Q: A tyrosine on one of the target's loops meets side chains from two different binder helices. What are the two proteins?

The target, a transcriptional regulator from Salinicoccus: MTTAEKRRAEILKQLKNTGDSISGTKLAEQYDVSRQIIVRDISILKADGHPIVSTSRGYVHRPAERPGKPFKRTIACQHNFEHMAEELQIILDNGAMIDNVSIDHPVYGEMTGELMIATNEDLTMFLTRMHKEKSRMLANLTDNIHLHRISADTKKILDNAVRDLIEHGYIIQD

The starting design, a 78-residue minibinder: SESKVDEAFRELMEVMERLDPEYAKYKEGILMIYLAARLKKKRKKGGITVNFPPEPKTPEEKEQYEQMKKFLEAVRNN

Modelled complex:
């Protein structure tokens, strides 16, 4: 491998591993090259088909068309139906995606449905459908228990989301 | 006007309400799972996965188990 090819492989590995943005300035300093060389490197990686996005904060490896994100956490939630929208919004506001929903039923075992809610538009569509079905199932929904797999580009995003959910009382304790 | 999935879901809810003393605890999660299946575009098998526990032991548990399997088949065939 040439020096340039080795550098590009390391940049790609670093972007995949962190899940966060890395500035072009930071990469240039790290590899002792000009910013223009980093711009060329990123362009070459994009041309090779890697899902790298240029943002105001730097470069990020973001496979937006792929299911889920690299870091995952399963959380157990308990709340009434009225708080479900706030729960899901907290997850999205922290930058996490809601991959699925599960219940752990004594007879059926673990049942899992794929949601893949990543955007406010996704959430609005889902909540609209839930509201329509809720009117048919209005029997008092209290203390419902369910699990979500949530995913994010970094572990820190997941830690923050979990902290916020705990602060709102939505995570099952004990 | 009602799809086979919607019909199977209603039947499942009726069985669960009758036979499952913990129905209220799981109702929201099951509704979310059903909507996940209804909202998916071009998903094979409906995107629902179940890890069944050991074989049910009572006639009531067997009825609940069979109704769930019927629902899952309806989702898969949609």
């Amino acid at each position: 491998m040439t020096t340039a090819e080795k550098r590009r492989a390391e940049i790609l590995k670093q972007l995949k591993n962190t899940g966060d943005s890395i500035s072009g300035t930071k990469l240039a300093e790290q590899y002792d090259v000009s910013r223009q060389i980093i711009v060329r490197d990123i362009s070459i990686l994009k041309a090779d088909g890697h899902p790298i996005v240029s943002t105001s904060r730097g470069y990020v490896h973001r496979p937006a068309e792929r299911p889920g994100k690299p870091f995952k956490r399963t959380i157990a939630c308990q709340h009434n139906f009225e708080h479900m929208a706030e729960e899901l919004q907290i997850i999205l506001d922290n930058g996490a995606m809601i991959d699925n929903v599960s219940i752990d039923h004594p007879v059926y075992g673990e049942m899992t449905g794929e949601l893949m809610i990543a955007t406010n538009e996704d959430l609005t569509m889902f909540l609209t459908r839930m509201h329509k079905e809720k009117s048919r199932m209005l029997a008092n929904l209290t203390d419902n228990i369910h699990l979500h797999r949530i995913s994010a580009d970094t572990k820190k995003i997941l830690d923050n989301a979990v902290r916020d959910l705990i602060e709102h009382g939505y995570i099952i304790q004990d | 006007s009602e799809s086979k999935v919607d019909e199977a879901f209603r039947e499942l809810m009726e069985v669960m309400e009758r036979l499952d003393p913990e129905y209220a605890k799981y109702k929201e999660g099951i509704l979310m799972i059903y909507l996940a299946a209804r909202l998916k575009k071009k998903r094979k098998k409906g995107g629902i996965t179940v890890n069944f526990p050991p074989e049910p032991k009572t006639p009531e548990e067997k009825e609940q188990y069979e109704q769930m399997k019927k629902f899952l088949e309806a989702v898969r065939n949609n």

A: That is the target's Tyr108. Nearby, the binder's second helix lies across a largely hydrophobic patch, and its short strand pairs with a target strand. All structures and outcomes here are computed, with no measured affinities behind them. Each variant is compared with the parent sequence, the best design up to that point. Edits are always in the binder, and residues numbered above 78 are always the target's.

Q: What comes of changing phenylalanine 52 to tyrosine?

A: It is predicted to be neutral. Either ring only grazes the target's Tyr108 from this loop, and the added hydroxyl finds no partner. The parent sequence stays.

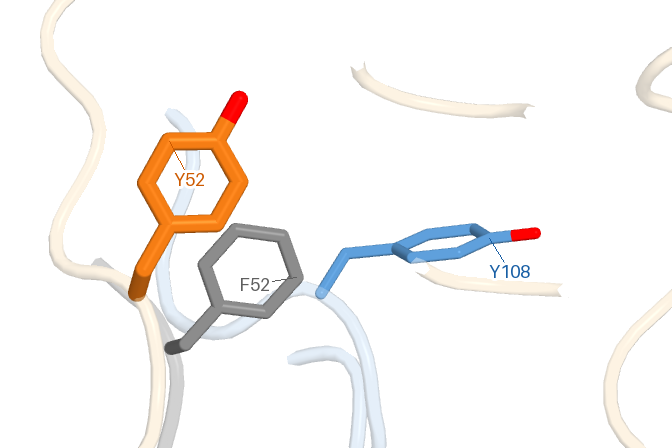
Phenylalanine 52 to tyrosine beside Tyr108, with the old side chain gray, the new one orange and target residues blue. The close-ups each come from a single predicted structure, whose polar contacts are dashed; the text goes by what most predictions agree on, which may be fewer bonds.

Q: And aspartate 20 to glutamate, in the loop after the first helix?

A: The modelled interface holds level, so the edit is left behind. Asp20 hydrogen-bonds to the target's His105, while the longer glutamate makes no lasting contact. That bond seems dispensable on its own.

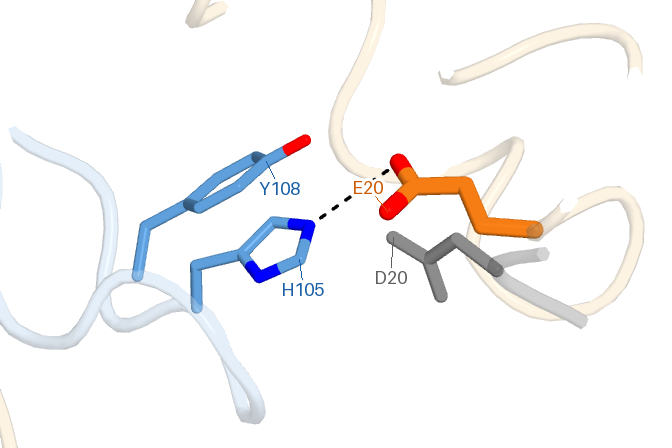
Aspartate 20 to glutamate, near the target's His105 and Tyr108.

Q: What about isoleucine 33 to asparagine, in the second helix?

A: This is predicted to be strongly deleterious, and is dropped. Ile33 rests against the target's Met111 and Gly113; with asparagine, the binder cannot be placed reliably. A polar amide is probably costly to bury against this greasy surface.

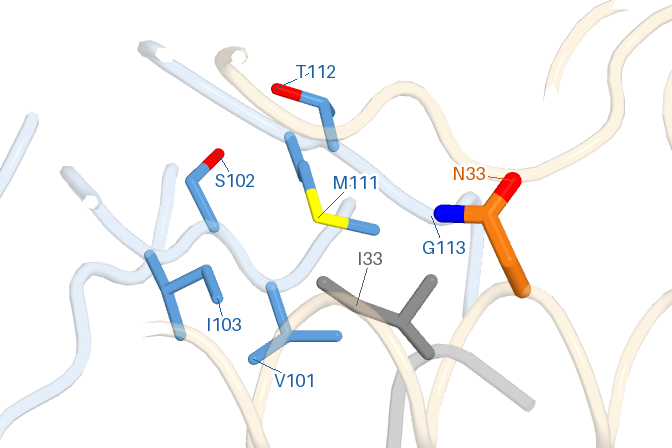
Isoleucine 33 to asparagine, laid onto the earlier pose, with the target's Val101, Ile103, Met111 and Gly113.

Q: How do glutamate 2 to aspartate, leucine 35 to methionine and glutamine 64 to methionine fare together?

A: The modelled interface improves, and this becomes the parent sequence. Position 2 stays away from the target. Met35 keeps leucine's partners, Phe126, Arg129, Met130 and Glu133, while Met64 in the third helix adds Val107 to glutamine's contact with Tyr108. Flexible nonpolar chains may fit these surfaces more closely, but no single edit can take the credit.

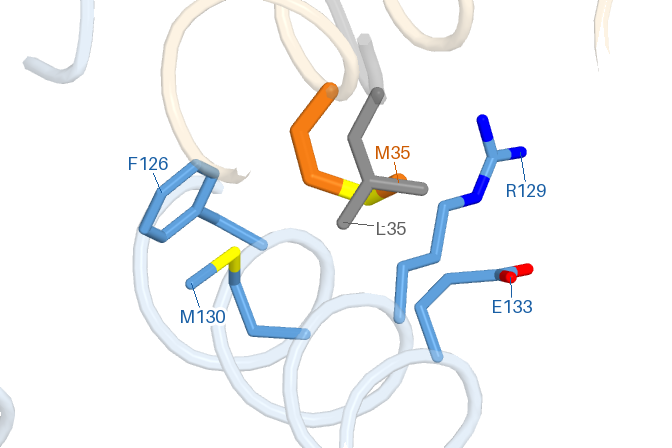
Leucine 35 to methionine, among the target's Phe126, Arg129, Met130 and Glu133.

Q: What does phenylalanine 9 to glutamate do in the first helix?

A: It is predicted to be deleterious, so Phe9 stays. A contact with the target's Met137 gives way to a salt bridge with Lys134, and the binder's Leu31 and Met32 both lose Met130. The new charge pair apparently cannot make up for the missing ring.

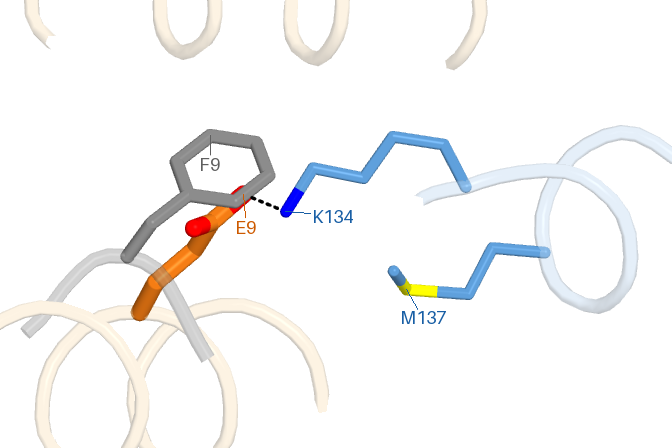
Phenylalanine 9 to glutamate, with the target's Lys134 and Met137.

Q: And lysine 27 to alanine, in the second helix?

A: The edit is predicted to be beneficial and joins the parent sequence. Lys27 lies against the target's Leu141 and hydrogen-bonds to the backbone of Asn140, whereas alanine just brushes Leu141. Losing contacts does not explain a gain; alanine's preference for helices may contribute.

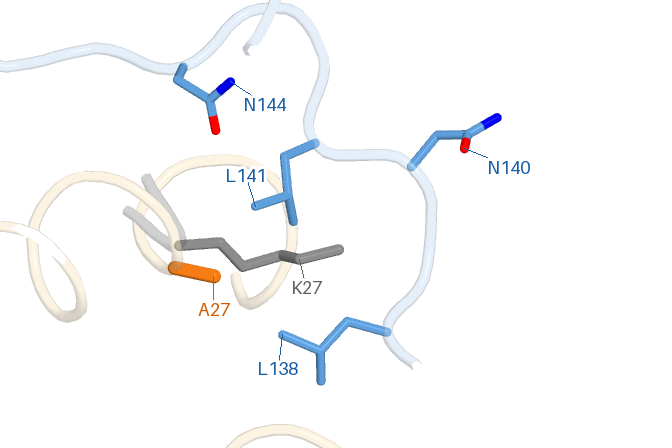
Lysine 27 to alanine, near the target's Leu138, Asn140, Leu141 and Asn144.

Q: What follows from methionine 16 to threonine with alanine 24 to aspartate?

A: The modelled interface improves, and both are carried forward. Thr16 keeps methionine's contact with the target's Tyr108 and adds a hydrogen bond to it, and the binder's Leu12 now meets that ring too. Asp24, like alanine, only skims the loop around Asn140. Tyrosine offers both a nonpolar face and a hydroxyl, which plausibly suits threonine, though the two edits are not separated.

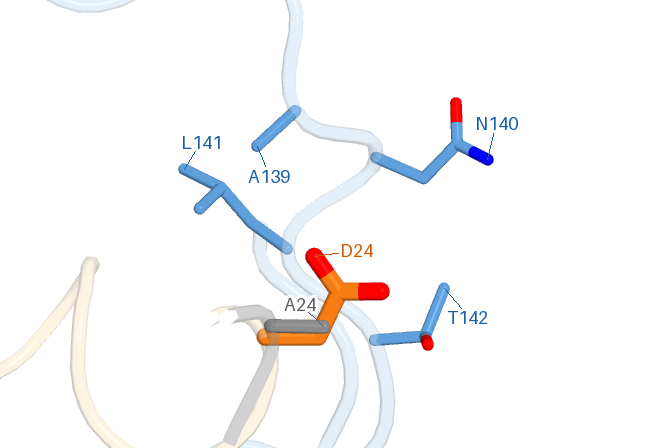
Alanine 24 to aspartate, beside the target's Ala139, Asn140, Leu141 and Thr142.

Q: How about arginine 38 to isoleucine with lysine 40 to asparagine?

A: The pair is predicted to be neutral and is not kept. Position 38 loses its backbone hydrogen bond to the target's Arg129. Asn40 gains a bond to the backbone of Glu114, where lysine only grazed Leu115. These changes may offset each other.

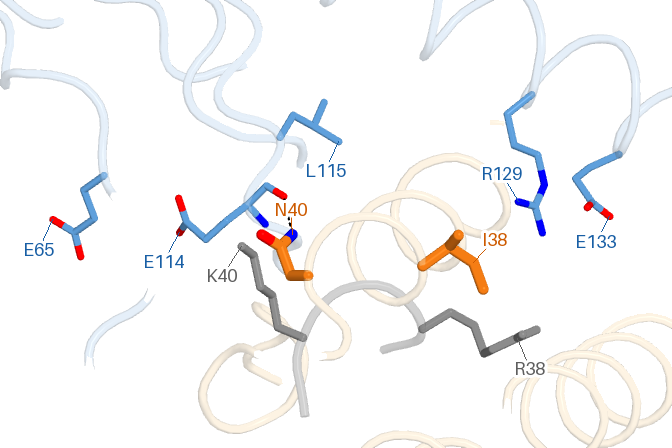
Lysine 40 to asparagine and arginine 38 to isoleucine, with the target's Glu65, Glu114, Leu115, Arg129 and Glu133.

Q: And phenylalanine 9 to alanine?

A: The modelled interface deteriorates, leaving Phe9 in place. Direct contacts say little here: in the current parent sequence the ring has no stable target partner, and alanine merely brushes Met137. Since glutamate also does worse, the ring may support the binder's own fold.

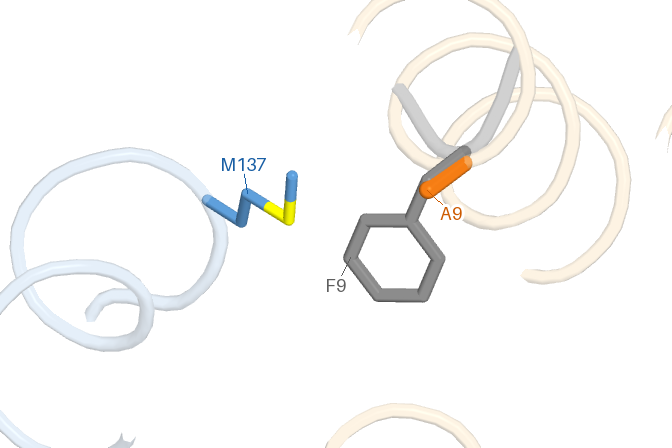
Phenylalanine 9 to alanine near the target's Met137, with the old binder laid onto the new pose.

Q: What happens with leucine 12 to asparagine and glutamate 17 to serine?

A: Together they are predicted to be deleterious, and are discarded. Asn12 hydrogen-bonds to the target's Tyr108 in place of leucine's packing, but the binder's Thr16, Asp20 and Glu28 each lose a hydrogen bond. Ser17 gives up faint contacts with Leu138 and Ala139. Less nonpolar cover for Tyr108 is a possible cause, though either edit could be responsible.

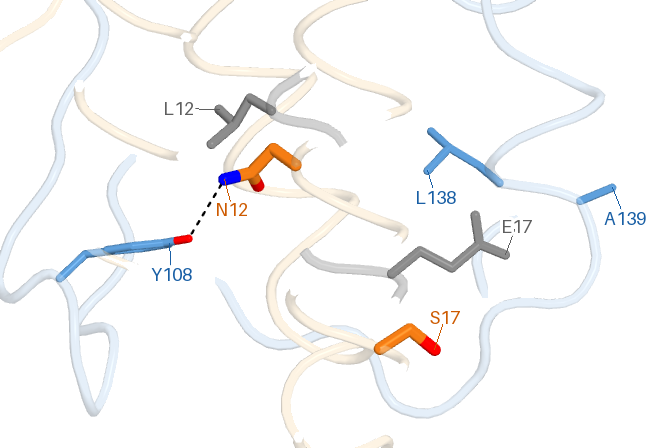
Leucine 12 to asparagine and glutamate 17 to serine, with the target's Tyr108, Leu138 and Ala139.

Q: What about glycine 29 to alanine, glycine 47 to alanine and isoleucine 48 to valine?

A: The modelled interface deteriorates, so none is kept. Gly29 in the second helix lightly touches the target's Ile103, while alanine presses against His146. Position 47 retains its backbone pairing with Glu114, and strand position 48 still only skims Thr112. The methyl at 29 might crowd a close approach, but the contacts do not settle it.

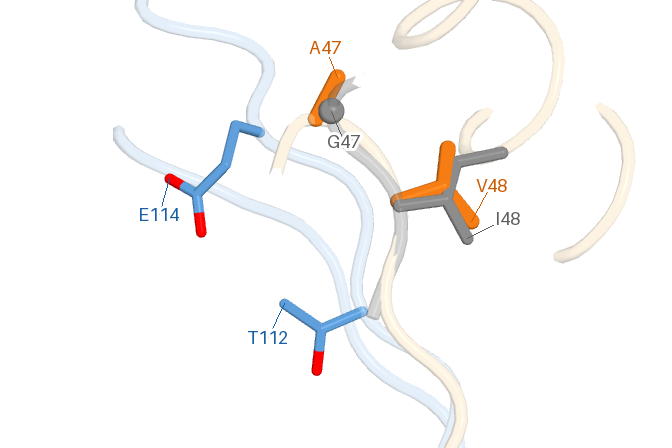
Glycine 47 to alanine and isoleucine 48 to valine, beside the target's Thr112 and Glu114.

Q: And arginine 38 to isoleucine, glycine 47 to alanine and arginine 76 to glutamate?

A: This combination is predicted to be neutral and is set aside. Ile38 trades a hydrogen bond to the target's Arg129 for packing, Ala47 keeps the backbone pairing and also leans on Glu114, and position 76 remains out of contact. Ala47 looks tolerable, which points the previous loss toward position 29 or 48.

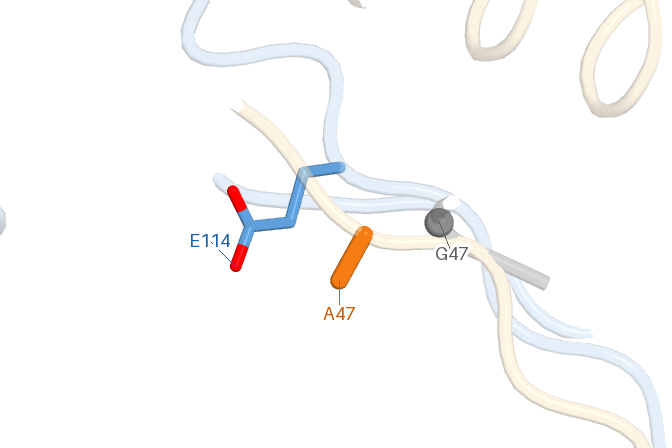
Glycine 47 to alanine, next to the target's Glu114.

Q: What does phenylalanine 52 to tyrosine do in the current parent sequence?

A: The modelled interface is essentially unchanged, and Phe52 remains. Phenylalanine now sits against the target's Tyr108, while tyrosine only brushes Gly109. The hydroxyl brings no apparent benefit in either background.

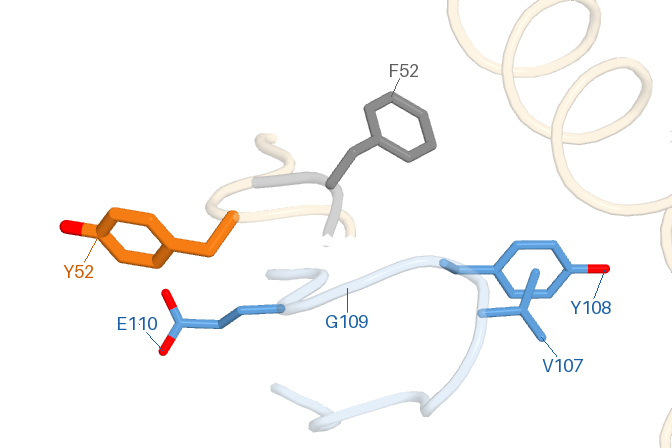
Phenylalanine 52 to tyrosine, with the target's Val107, Tyr108, Gly109 and Glu110.

Q: And arginine 10 to lysine, in the first helix?

A: It is predicted to be neutral, so it is not adopted. Arg10 lies near the target's Arg136, another positive charge, and lysine has no persistent contact. Any repulsion relieved is probably weak.

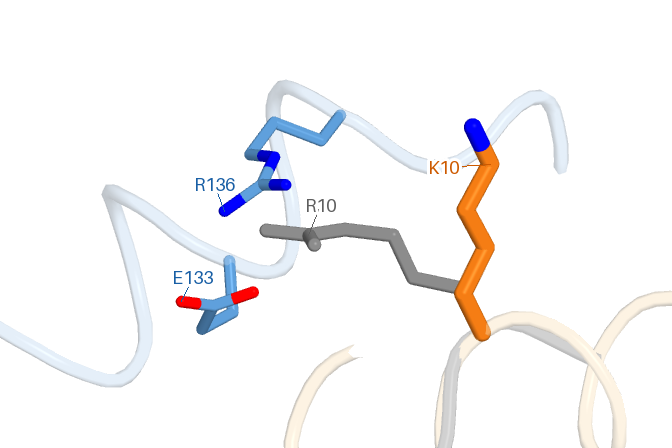
Arginine 10 to lysine, near the target's Glu133 and Arg136.

Q: How do serine 1 to glycine and leucine 39 to methionine fare?

A: The modelled interface holds steady, as does the parent sequence. Position 1 is off the interface either way. Leu39 ends the second helix against the target's Arg129, and methionine touches Phe126 and Arg129 only lightly, suggesting a tolerant edge.

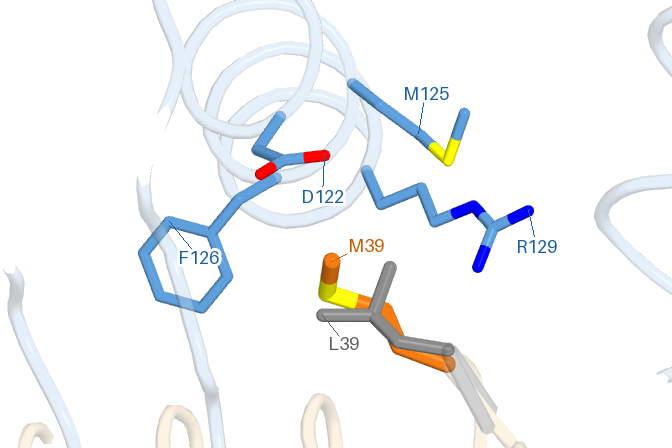
Leucine 39 to methionine, with the target's Asp122, Met125, Phe126 and Arg129.

Q: What about leucine 12 to alanine, tyrosine 23 to phenylalanine and leucine 39 to methionine?

A: The set is predicted to be deleterious and is dropped. Ala12 hardly reaches the target's Tyr108, Phe23 adds Met137 to tyrosine's contact with Ala139, and Met39 again sits loosely. Both variants replacing Leu12 do worse, which hints that its packing matters, although neither isolates it.

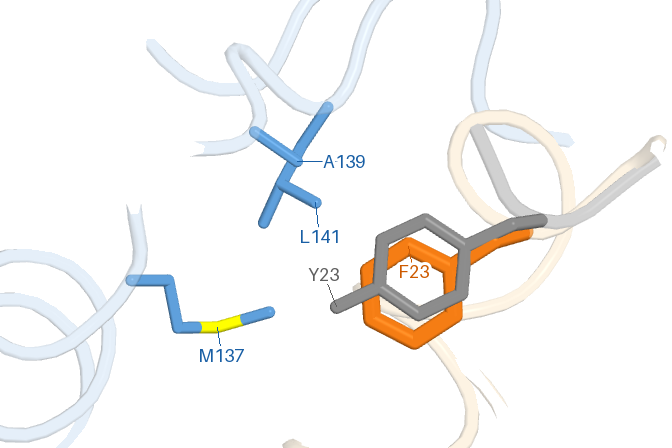
Tyrosine 23 to phenylalanine, with the target's Met137, Ala139 and Leu141.

Q: And isoleucine 30 to tyrosine with threonine 49 to histidine?

A: The modelled interface deteriorates sharply, and the parent sequence stands. Tyr30 keeps isoleucine's contacts with the target's Ile103 and Tyr108, adding Met111 and a hydrogen bond to His105. His49 preserves the backbone pairing with Thr112. Yet the binder's Tyr26 loses Pro106 and Ile33 loses Thr112. The larger ring may wedge the helix out of place, or histidine may suit the strand less well.

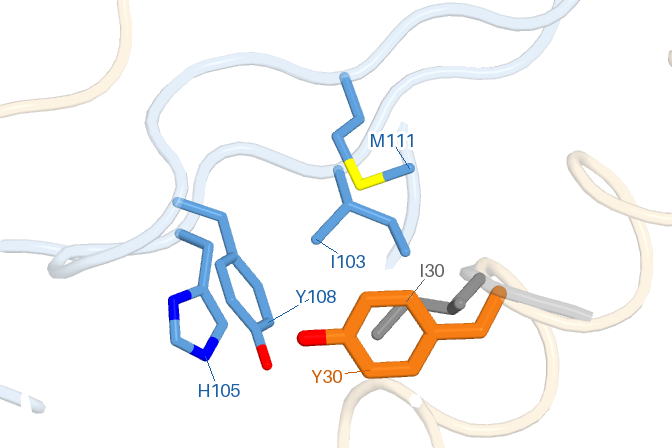
Isoleucine 30 to tyrosine, with the old binder laid onto the new pose, among the target's Ile103, His105, Tyr108 and Met111.

Q: What comes of glutamate 28 to tyrosine with lysine 42 to histidine?

A: They are predicted to be neutral and are not retained. Tyr28 gives up glutamate's hydrogen bonds to the target's Asn144, keeps touching it and Phe81, and spreads onto His79, Met84, Met130 and Leu141. His42 reaches Glu114, where lysine had no partner. The binder's Lys25 loses its backbone pairing with Ile145, and Tyr26 and Ile30 lose Ile103, perhaps cancelling the gains.

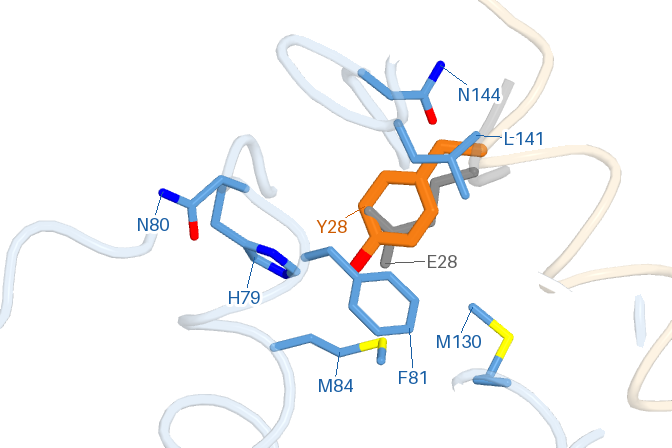
Glutamate 28 to tyrosine, with the target's His79, Phe81, Met84, Met130, Leu141 and Asn144.

Q: Which design is best overall?

A: The one carrying Asp2, Thr16, Asp24, Ala27, Met35 and Met64. Its modelled interface is greatly improved over the start and is predicted with confidence.

Its sequence: SDSKVDEAFRELMEVTERLDPEYDKYAEGILMIYMAARLKKKRKKGGITVNFPPEPKTPEEKEMYEQMKKFLEAVRNN

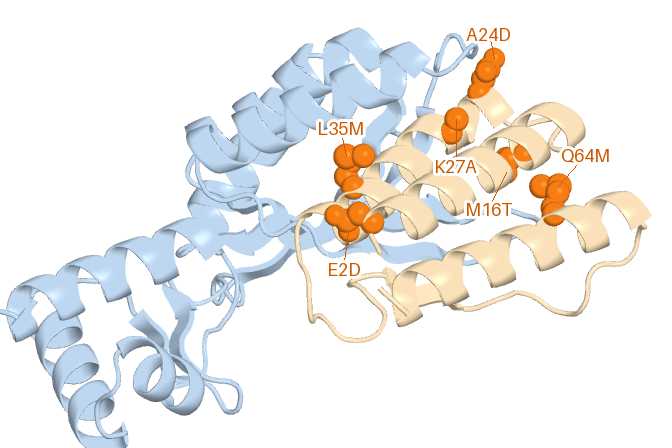
The final complex, with the target pale blue, the binder pale orange and side chains that differ from the start as orange spheres.

Q: What does this target want from a binder?

A: The predictions favor a helix with a nonpolar face: Ile30 and Ile33 against the target's Ile103, Ile33 also on Met111, and Leu31, Met32 and Met35 around Met130. Alanine is preferred to lysine at 27. The target's Tyr108 is surrounded by the binder's Leu12, Phe52, Met64 and Met68, with Thr16 supplying a hydrogen bond. Backbone pairing holds the edges, from binder positions 47, 49 and 51 to Glu114, Thr112 and Glu110, and from Lys25 to Ile145.

The predictions argue most clearly against a polar side chain at 33 and against losing the ring at 9. From combined edits, they also caution against a small or polar residue at 12 and extra bulk at 29 or 30. Added contacts tend not to help when existing ones are lost in exchange.